Scientist: The target is an ester cyclase from Defluviimonas: MTDTQLTDLVARFETAVNGHDAALATDLFSPGFVDHAPWPGHTPDAAGFTAGLAEMTEAFPDFRVEVLQTVAQGNMVTWRFAVSGSQLGSFMGAPATGKTFNIEAVDILRIEDGRIAEHWGVMDSATMMEQLGL

The starting minibinder is: SPALERLDELLDRLDEIVESGGSSDEILAVAEEIHALAVELALSGDRNLEAARFASTVSLNLIRAAVEEGDHDAARDYGRAMIKNLRRFRAAVQ

This is the structural model for those sequences.
């Protein structure tokens, strides 16, 4: 990937997720997208991603990501990013607390025609739960 | 797996207790069994089972508090939430 293509991909990712915009989020993915690390309880496709994002933004209306570092080789992109939010809604059966989380995550992506074709990822869920008091 | 089948059985048992108007002490006892099993299942590293463990911890703590306060309606409501959340995560396990 060129530097311009990578910068565009990062900007589209941040805009879609931070805007909490299901249509823009769907547009990140290729038609045959496979999610190897779907949101828990959601399908491993674009619909599952957007449904999971909607669920997260209900619990955390300020849910936000910021890409901190990228590495690319051919059509493979890895990025390290920050994830944050405030528990202003119910989450995992727990009523809103107003507590915040701020953690790091890593995605590995295969890119096809400027869109995400496959996703692998991990996030620091243990730290998130500790920060939220869960 | 036998452990996943047992989780399904325990969730069915909790559902039956909640639907029949069973005591909050019965709800708590089954919820403790469910949580212990969810902790064991999460050791696999499956993200859905990890989510199930977290949801079971939240629900168990709310049930315990409700029982301590004598709030039987709350104990039933939190029991229903445990069932709903764990069934959803369980169904996503591959």
């Amino acid at each position: 990937m060129t530097d311009t293509q990578l910068t565009d991909l990062v900007a589209r990712f941040e805009t879609a997720v931070n805007g909490h915009d299901a249509a823009l989020a769907t547009d990140l993915f290729s038609p045959g997208f496979v999610d190897h690390a779907p949101w828990p309880g959601h399908t491993p496709d674009a619909a599952g991603f957007t449904a999971g994002l909607a669920e997260m933004t209900e619990a955390f209306p300020d849910f936000r990501v910021e890409v901190l570092q990228t590495v690319a080789q051919g059509n493979m992109v890895t990025w390290r990013f920050a994830v944050s939010g405030s528990q202003l809604g119910s989450f995992m059966g727990a009523p809103a607390t107003g507590k915040t989380f701020n953690i790091e995550a890593v995605d590995i992506l295969r890119i096809e025609d400027g869109r995400i074709a496959e996703h692998w990822g991990v996030m620091d869920s243990a730290t998130m739960m500790e920060q939220l008091g869960l | 797996s036998p452990a996943l089948e047992r989780l399904d059985e325990l969730l069915d048992r909790l559902d039956e207790i909640v639907e029949s108007g069973g005591s909050s002490d019965e709800i708590l006892a089954v919820a403790e069994e469910i949580h212990a099993l969810a902790v064991e299942l999460a050791l696999s590293g499956d993200r859905n089972l990890e989510a199930a463990r977290f949801a079971s911890t939240v629900s168990l703590n709310l049930i315990r508090a409700a029982v301590e306060e004598g709030d039987h309606d709350a104990a039933r409501d939190y029991g229903r939430a445990m069932i709903k959340n764990l069934r959803r995560f369980r169904a996503a396990v591959q």

The structures here are models, so read every effect on binding as a prediction rather than a measurement.

The first step is S56->T + L62->I, both in the binder's third helix. What happens?

Colleague: The pair is predicted to diminish binding, so the starting design remains the parent sequence. Position 56 has no lasting target contact either way. L62 grazes the target's loop at G93 and P95, and I62 stays just as peripheral while also brushing A94. Elsewhere, binder V58 gains contact with target M92, and binder R88 a hydrogen bond to target H42, so the contacts don't explain the decline.

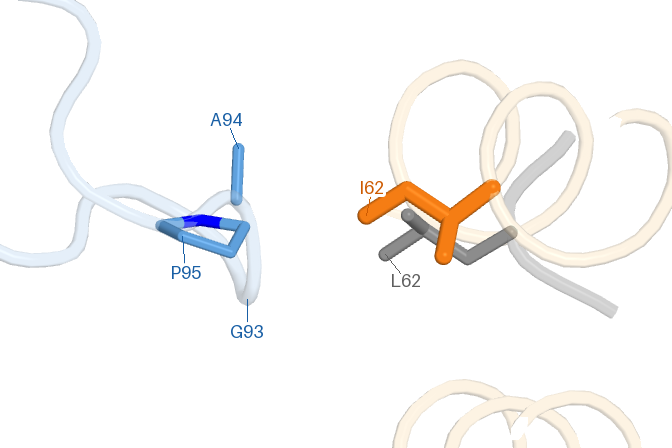
Binder change L62->I beside target G93, A94 and P95, with the old side chain gray, the new one orange and target residues blue. Dashes in these pictures mark polar contacts in a single prediction; the text goes by what most predictions agree on, which may be fewer bonds.

Scientist: What about A75->V + R88->K, in helix 4?

Colleague: That is computed to be favorable, and both changes enter the parent sequence. Neither residue at 75 steadily touches the target. K88 keeps arginine's salt bridge to target E55 and also lies against target G41 and H42. The slimmer lysine may fit that loop better, though its effect can't be separated from that of V75.

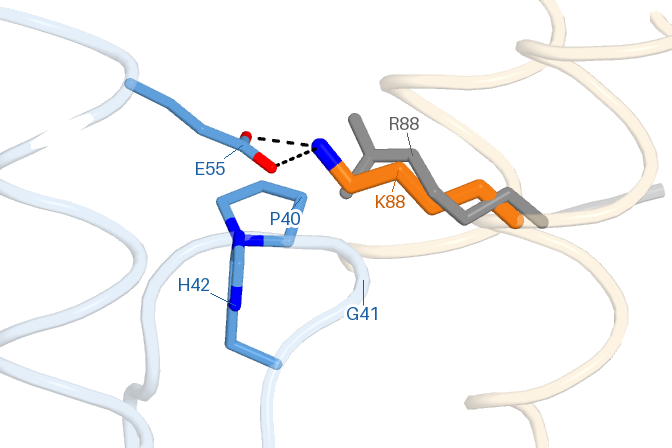
Binder change R88->K with target P40, G41, H42 and E55.

Scientist: And K88->L + A92->V, in the same helix?

Colleague: This step is predicted to diminish binding sharply, and neither change is kept. L88 loses the salt bridge and only skims target G41 and E55, while V92 rests on G41 as alanine does. Removing the positive partner of E55 is a likely cause, although valine's extra bulk may contribute.

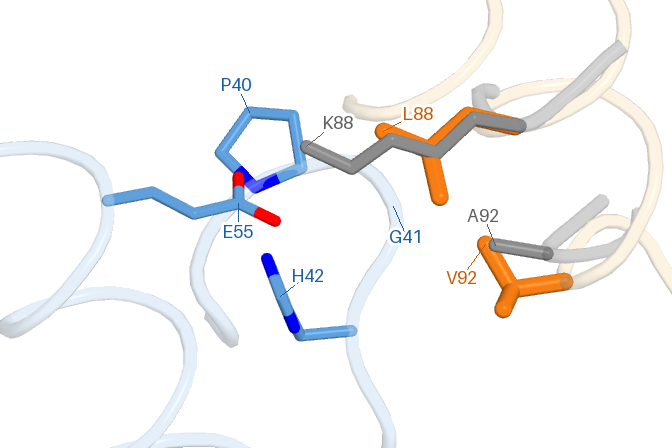
Binder changes K88->L + A92->V near target P40, G41, H42 and E55.

Scientist: How does R47->W + F89->Y fare?

Colleague: It is computed to be unfavorable, so the parent sequence stands. In helix 3, W47 retains arginine's contact with target A37 and adds V122. In helix 4, F89 lies against target P40 and G41, whereas Y89 keeps only P40. The added hydroxyl may suit that loop poorly, but the tryptophan could also be responsible.

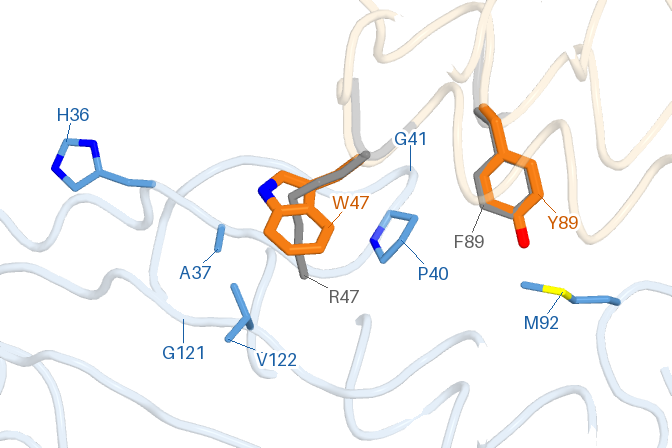
Binder changes R47->W + F89->Y among target H36, A37, P40, G41, M92, G121 and V122.

Scientist: What does N48->D do on its own, in helix 3?

Colleague: It is predicted to diminish binding, and N48 stays. Both side chains hydrogen-bond to the backbone of target G41, so no lost contact accounts for it. Perhaps a charged carboxylate pays more than a neutral amide to shed water beside this loop.

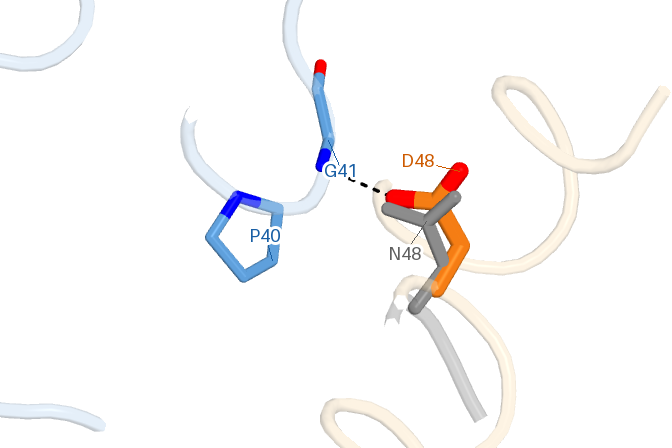
Binder change N48->D next to target P40 and G41.

Scientist: And L62->G?

Colleague: The computed effect is unfavorable, so leucine remains. In the current parent sequence, L62 nestles against target A94 and P95, while glycine makes no steady contact. The change probably costs a small hydrophobic patch, and glycine's flexibility may also loosen helix 3.

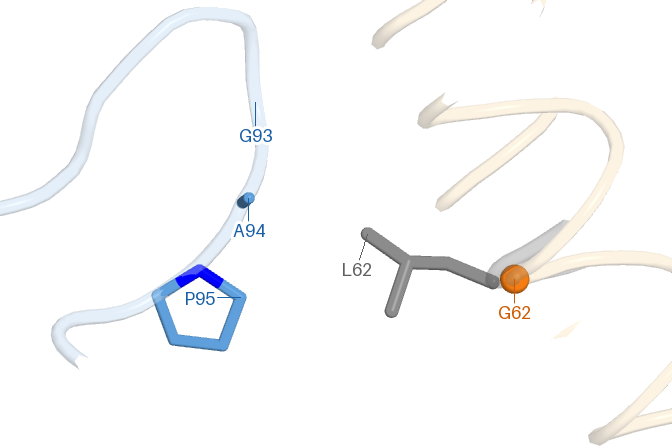
Binder change L62->G facing target G93, A94 and P95.

Scientist: Next is N61->K + N85->L, in helices 3 and 4 respectively. What comes of it?

Colleague: Together they are predicted to boost binding, and both are carried forward. Position 61 has no stable target contact before or after. N85 touches target M92 and hydrogen-bonds to its backbone; L85 gives up that bond but stays against M92. A nonpolar partner may suit the methionine better. Both new residues also favor helices more than asparagine does, so either could help.

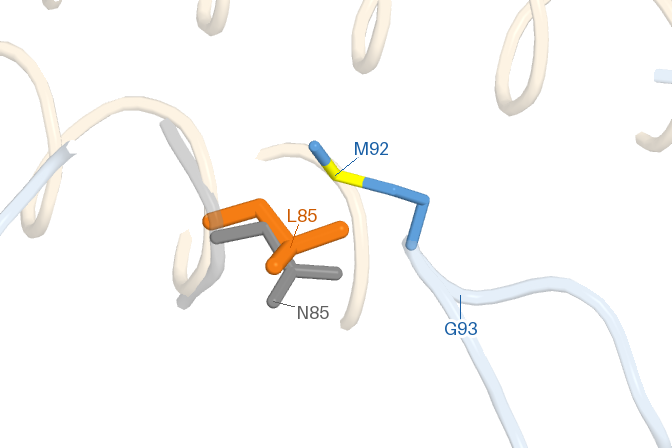
Binder change N85->L beside target M92 and G93.

Scientist: What happens with L85->Q + K88->P?

Colleague: That combination is computed to be strongly unfavorable and is dropped. In the parent sequence, L85 meets target M92, while K88 touches target G41 and pairs with E55. The variant can't be placed reliably on the target, so its contacts are unknown. Proline removes the charge and may distort helix 4, and glutamine makes position 85 polar again.

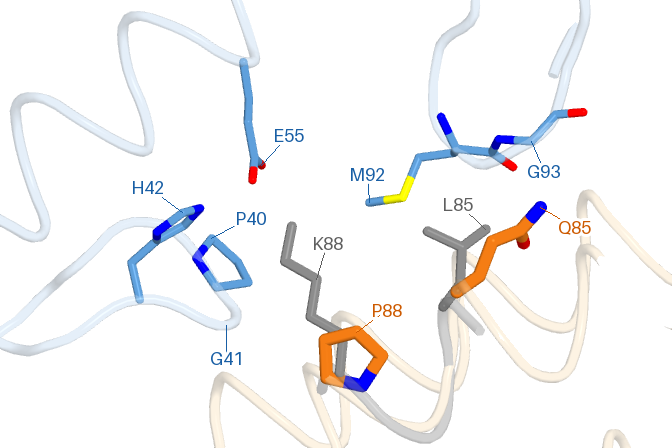
Binder changes L85->Q + K88->P, overlaid on the parent sequence's pose, with target P40, G41, H42, E55, M92 and G93.

Scientist: How about A51->Y + F54->L, in helix 3?

Colleague: Binding is predicted to diminish, leaving the parent sequence as it is. Y51 keeps alanine's contact with target P40, reaches M92 and hydrogen-bonds to S125. L54 touches target M92 as well as M129, which F54 already meets. These added contacts don't explain the result, though fitting a tyrosine into an alanine's space might introduce strain.

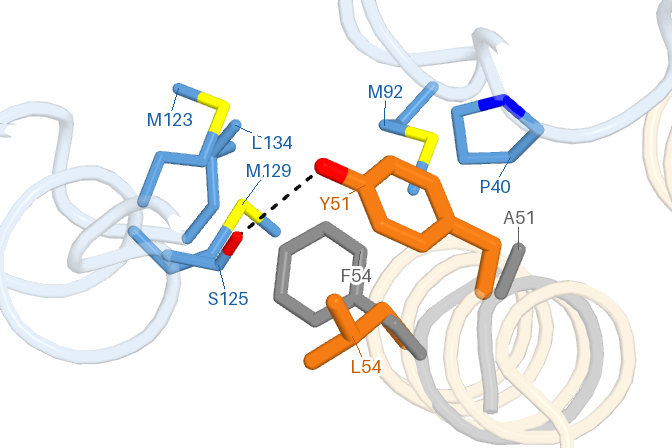
Binder changes A51->Y + F54->L amid target P40, M92, M123, S125, M129 and L134.

Scientist: And L37->V, in the binder's second helix?

Colleague: The prediction is essentially neutral, and the change isn't adopted. Neither side chain has a lasting contact with the target, which may be why a modest hydrophobic swap matters so little.

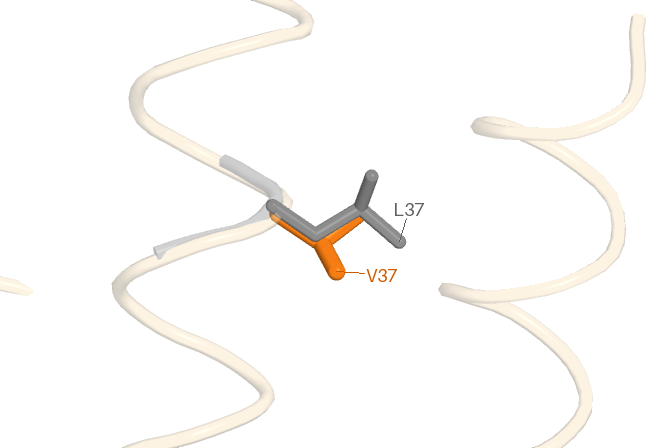
Binder change L37->V, with no target residue near enough to show.

Scientist: What does N48->H give?

Colleague: Predicted binding is about unchanged, so the parent sequence keeps N48. Histidine preserves the hydrogen bond to the target's G41 backbone and also leans on P38, P40 and G41. Meanwhile, binder L62 loses its contact with target A94, so the gains and the loss may cancel.

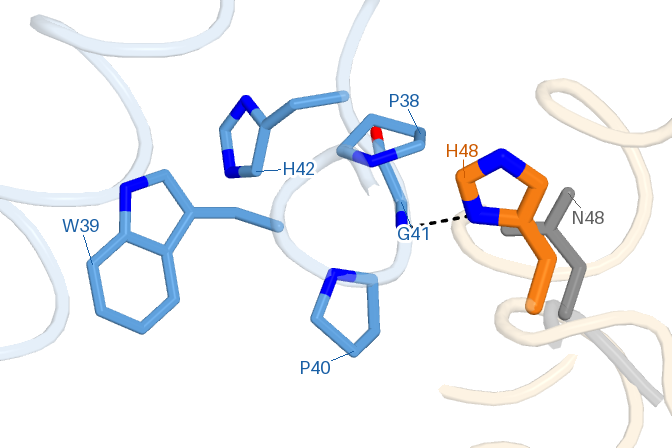
Binder change N48->H along target P38, W39, P40, G41 and H42.

Scientist: What about R47->P + Y78->Q?

Colleague: This step is computed to be unfavorable and is set aside. R47 rests against target A37, but P47 merely brushes P40. In helix 4, Y78 lies on target P95, whereas Q78 instead hydrogen-bonds to the backbone of G93. Both changes give up packing against a target loop, and either loss could matter.

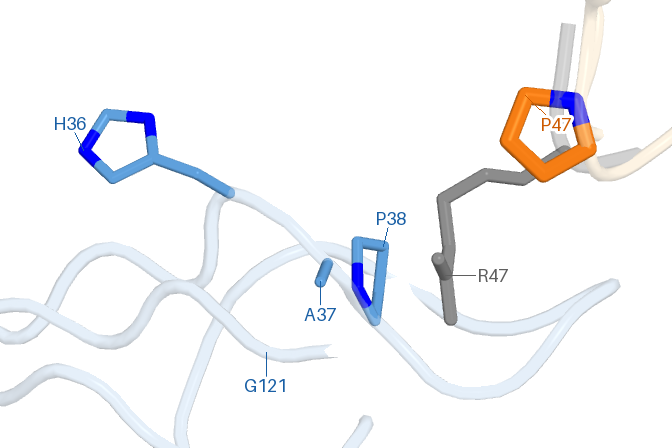
Binder change R47->P near target H36, A37, P38 and G121.

Scientist: And F54->M by itself?

Colleague: It is predicted to boost binding, and M54 joins the parent sequence. Where phenylalanine meets target M129, methionine touches M92, S125 and M129. Its flexible, largely nonpolar chain probably settles between the target's loop and helix more easily than a rigid ring. As a lone change, it can take the credit.

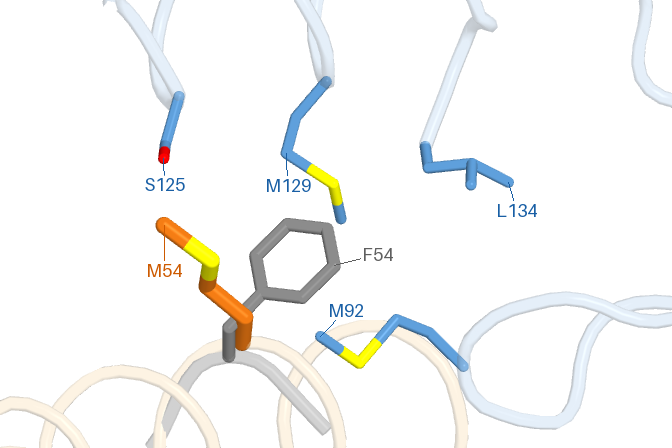
Binder change F54->M with target M92, S125, M129 and L134.

Scientist: How does L62->V + K88->R turn out?

Colleague: The pair is computed to be unfavorable, so L62 and K88 stay. Valine still touches target A94. Arginine keeps the salt bridge to target E55 but lacks lysine's contacts with G41 and H42, and binder M54 loses target S125. This agrees with the earlier hint that lysine fits better, although both comparisons include a second change.

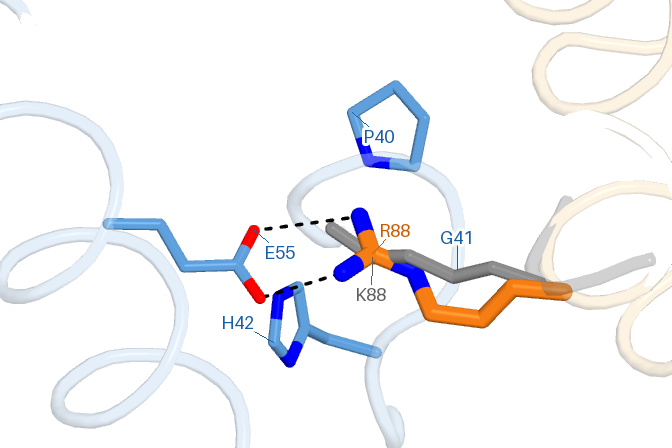
Binder change K88->R beside target P40, G41, H42 and E55.

Scientist: What follows from A55->L + F89->I?

Colleague: They are predicted to diminish binding, and neither is retained. In helix 3, L55 presses against target M92, which alanine only grazes. But F89 spans target P40 and M92, while I89 hardly reaches G41. Binder M54 also loses target M92 and M129, and binder V58 loses target A94. Added bulk at 55, the missing ring at 89, or both may shift how the helices sit.

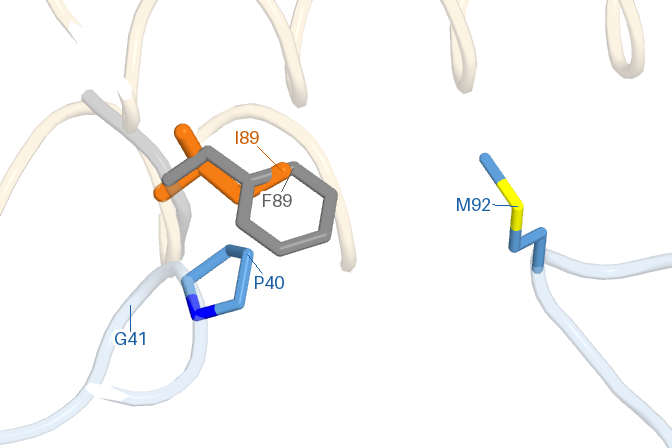
Binder change F89->I facing target P40, G41 and M92.

Scientist: And L62->F + F89->H?

Colleague: The computed outcome is highly unfavorable, and the parent sequence holds. F62 adds target P95 to leucine's contact with A94, while H89 keeps target P40 but loses M92. A smaller, more polar ring may serve that nonpolar pair poorly, and F62 could crowd its loop. The contacts alone don't account for so large a drop.

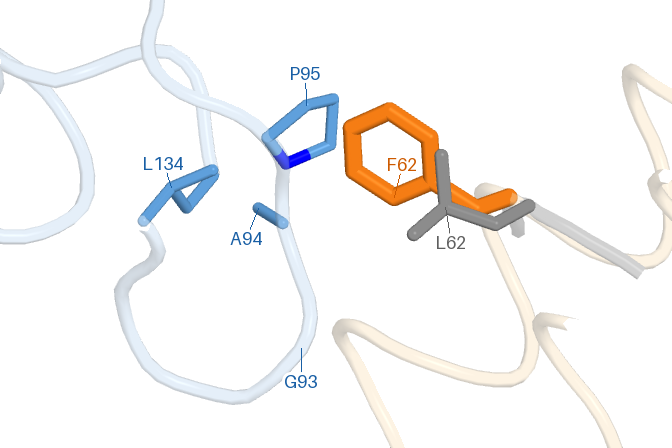
Binder change L62->F next to target G93, A94, P95 and L134.

Scientist: What does A92->E do, in helix 4?

Colleague: It leaves predicted binding roughly level, so A92 is kept. Alanine touches target G41, and glutamate extends to H42 and T43 as well. The wider reach brings no clear benefit, perhaps because the cost of partly burying a charge offsets it.

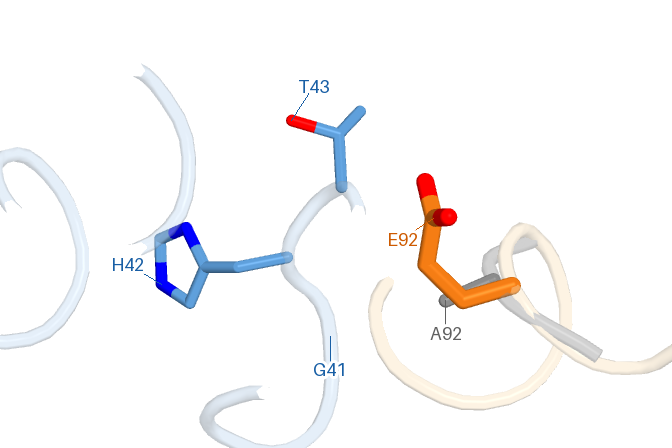
Binder change A92->E alongside target G41, H42 and T43.

Scientist: Which design comes out best overall?

Colleague: The one carrying F54->M + N61->K + A75->V + N85->L + R88->K. Together these are predicted to boost binding greatly over the start, and the interface is modeled with confidence. Its sequence is: SPALERLDELLDRLDEIVESGGSSDEILAVAEEIHALAVELALSGDRNLEAARMASTVSLKLIRAAVEEGDHDAVRDYGRAMIKLLRKFRAAVQ

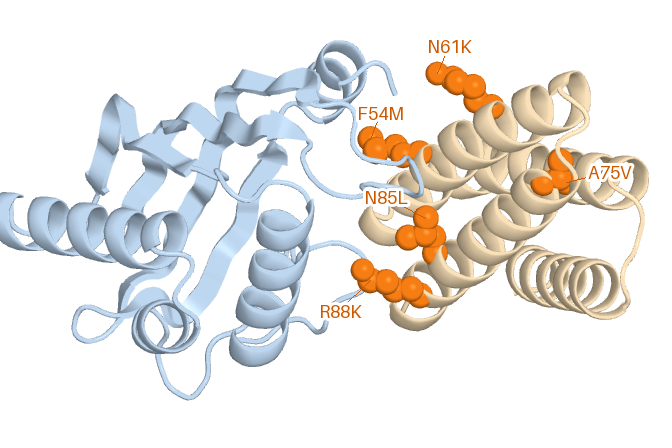
The whole final complex, with the target pale blue, the binder pale orange and side chains that differ from the start as orange spheres.

Scientist: So what does this target want from a binder?

Colleague: The predictions favor a largely nonpolar face on binder helices 3 and 4, covering the target's loops around P40 and M92 and its helical residues S125 and M129. Flexible methionine at binder position 54 has the most direct support. Binder V58 meets target M92, A94 and L134, binder L62 meets A94, and binder L85 meets M92. The phenyl ring at 89 links target P40 and M92, and every step replacing it is computed to be unfavorable, though always with another change present.

Polar contacts complete the site. Binder K88 supplies a positive charge for target E55 while lying along G41 and H42. Binder R47 touches target A37 and hydrogen-bonds to the P38 backbone. At binder position 48, asparagine or histidine serves the target's G41 backbone better than aspartate. Small alanines suffice at 51 and 92, against target P40 and G41 respectively, and 92 also tolerates glutamate.

The predictions argue against aspartate at 48 and glycine at 62. Paired changes suggest, less directly, avoiding other replacements for L62, loss of the charge at 88, proline at 47 or 88, and extra bulk at 51 or 55. Additional contacts alone are a poor guide, since several variants touch more of the target without any predicted boost to binding.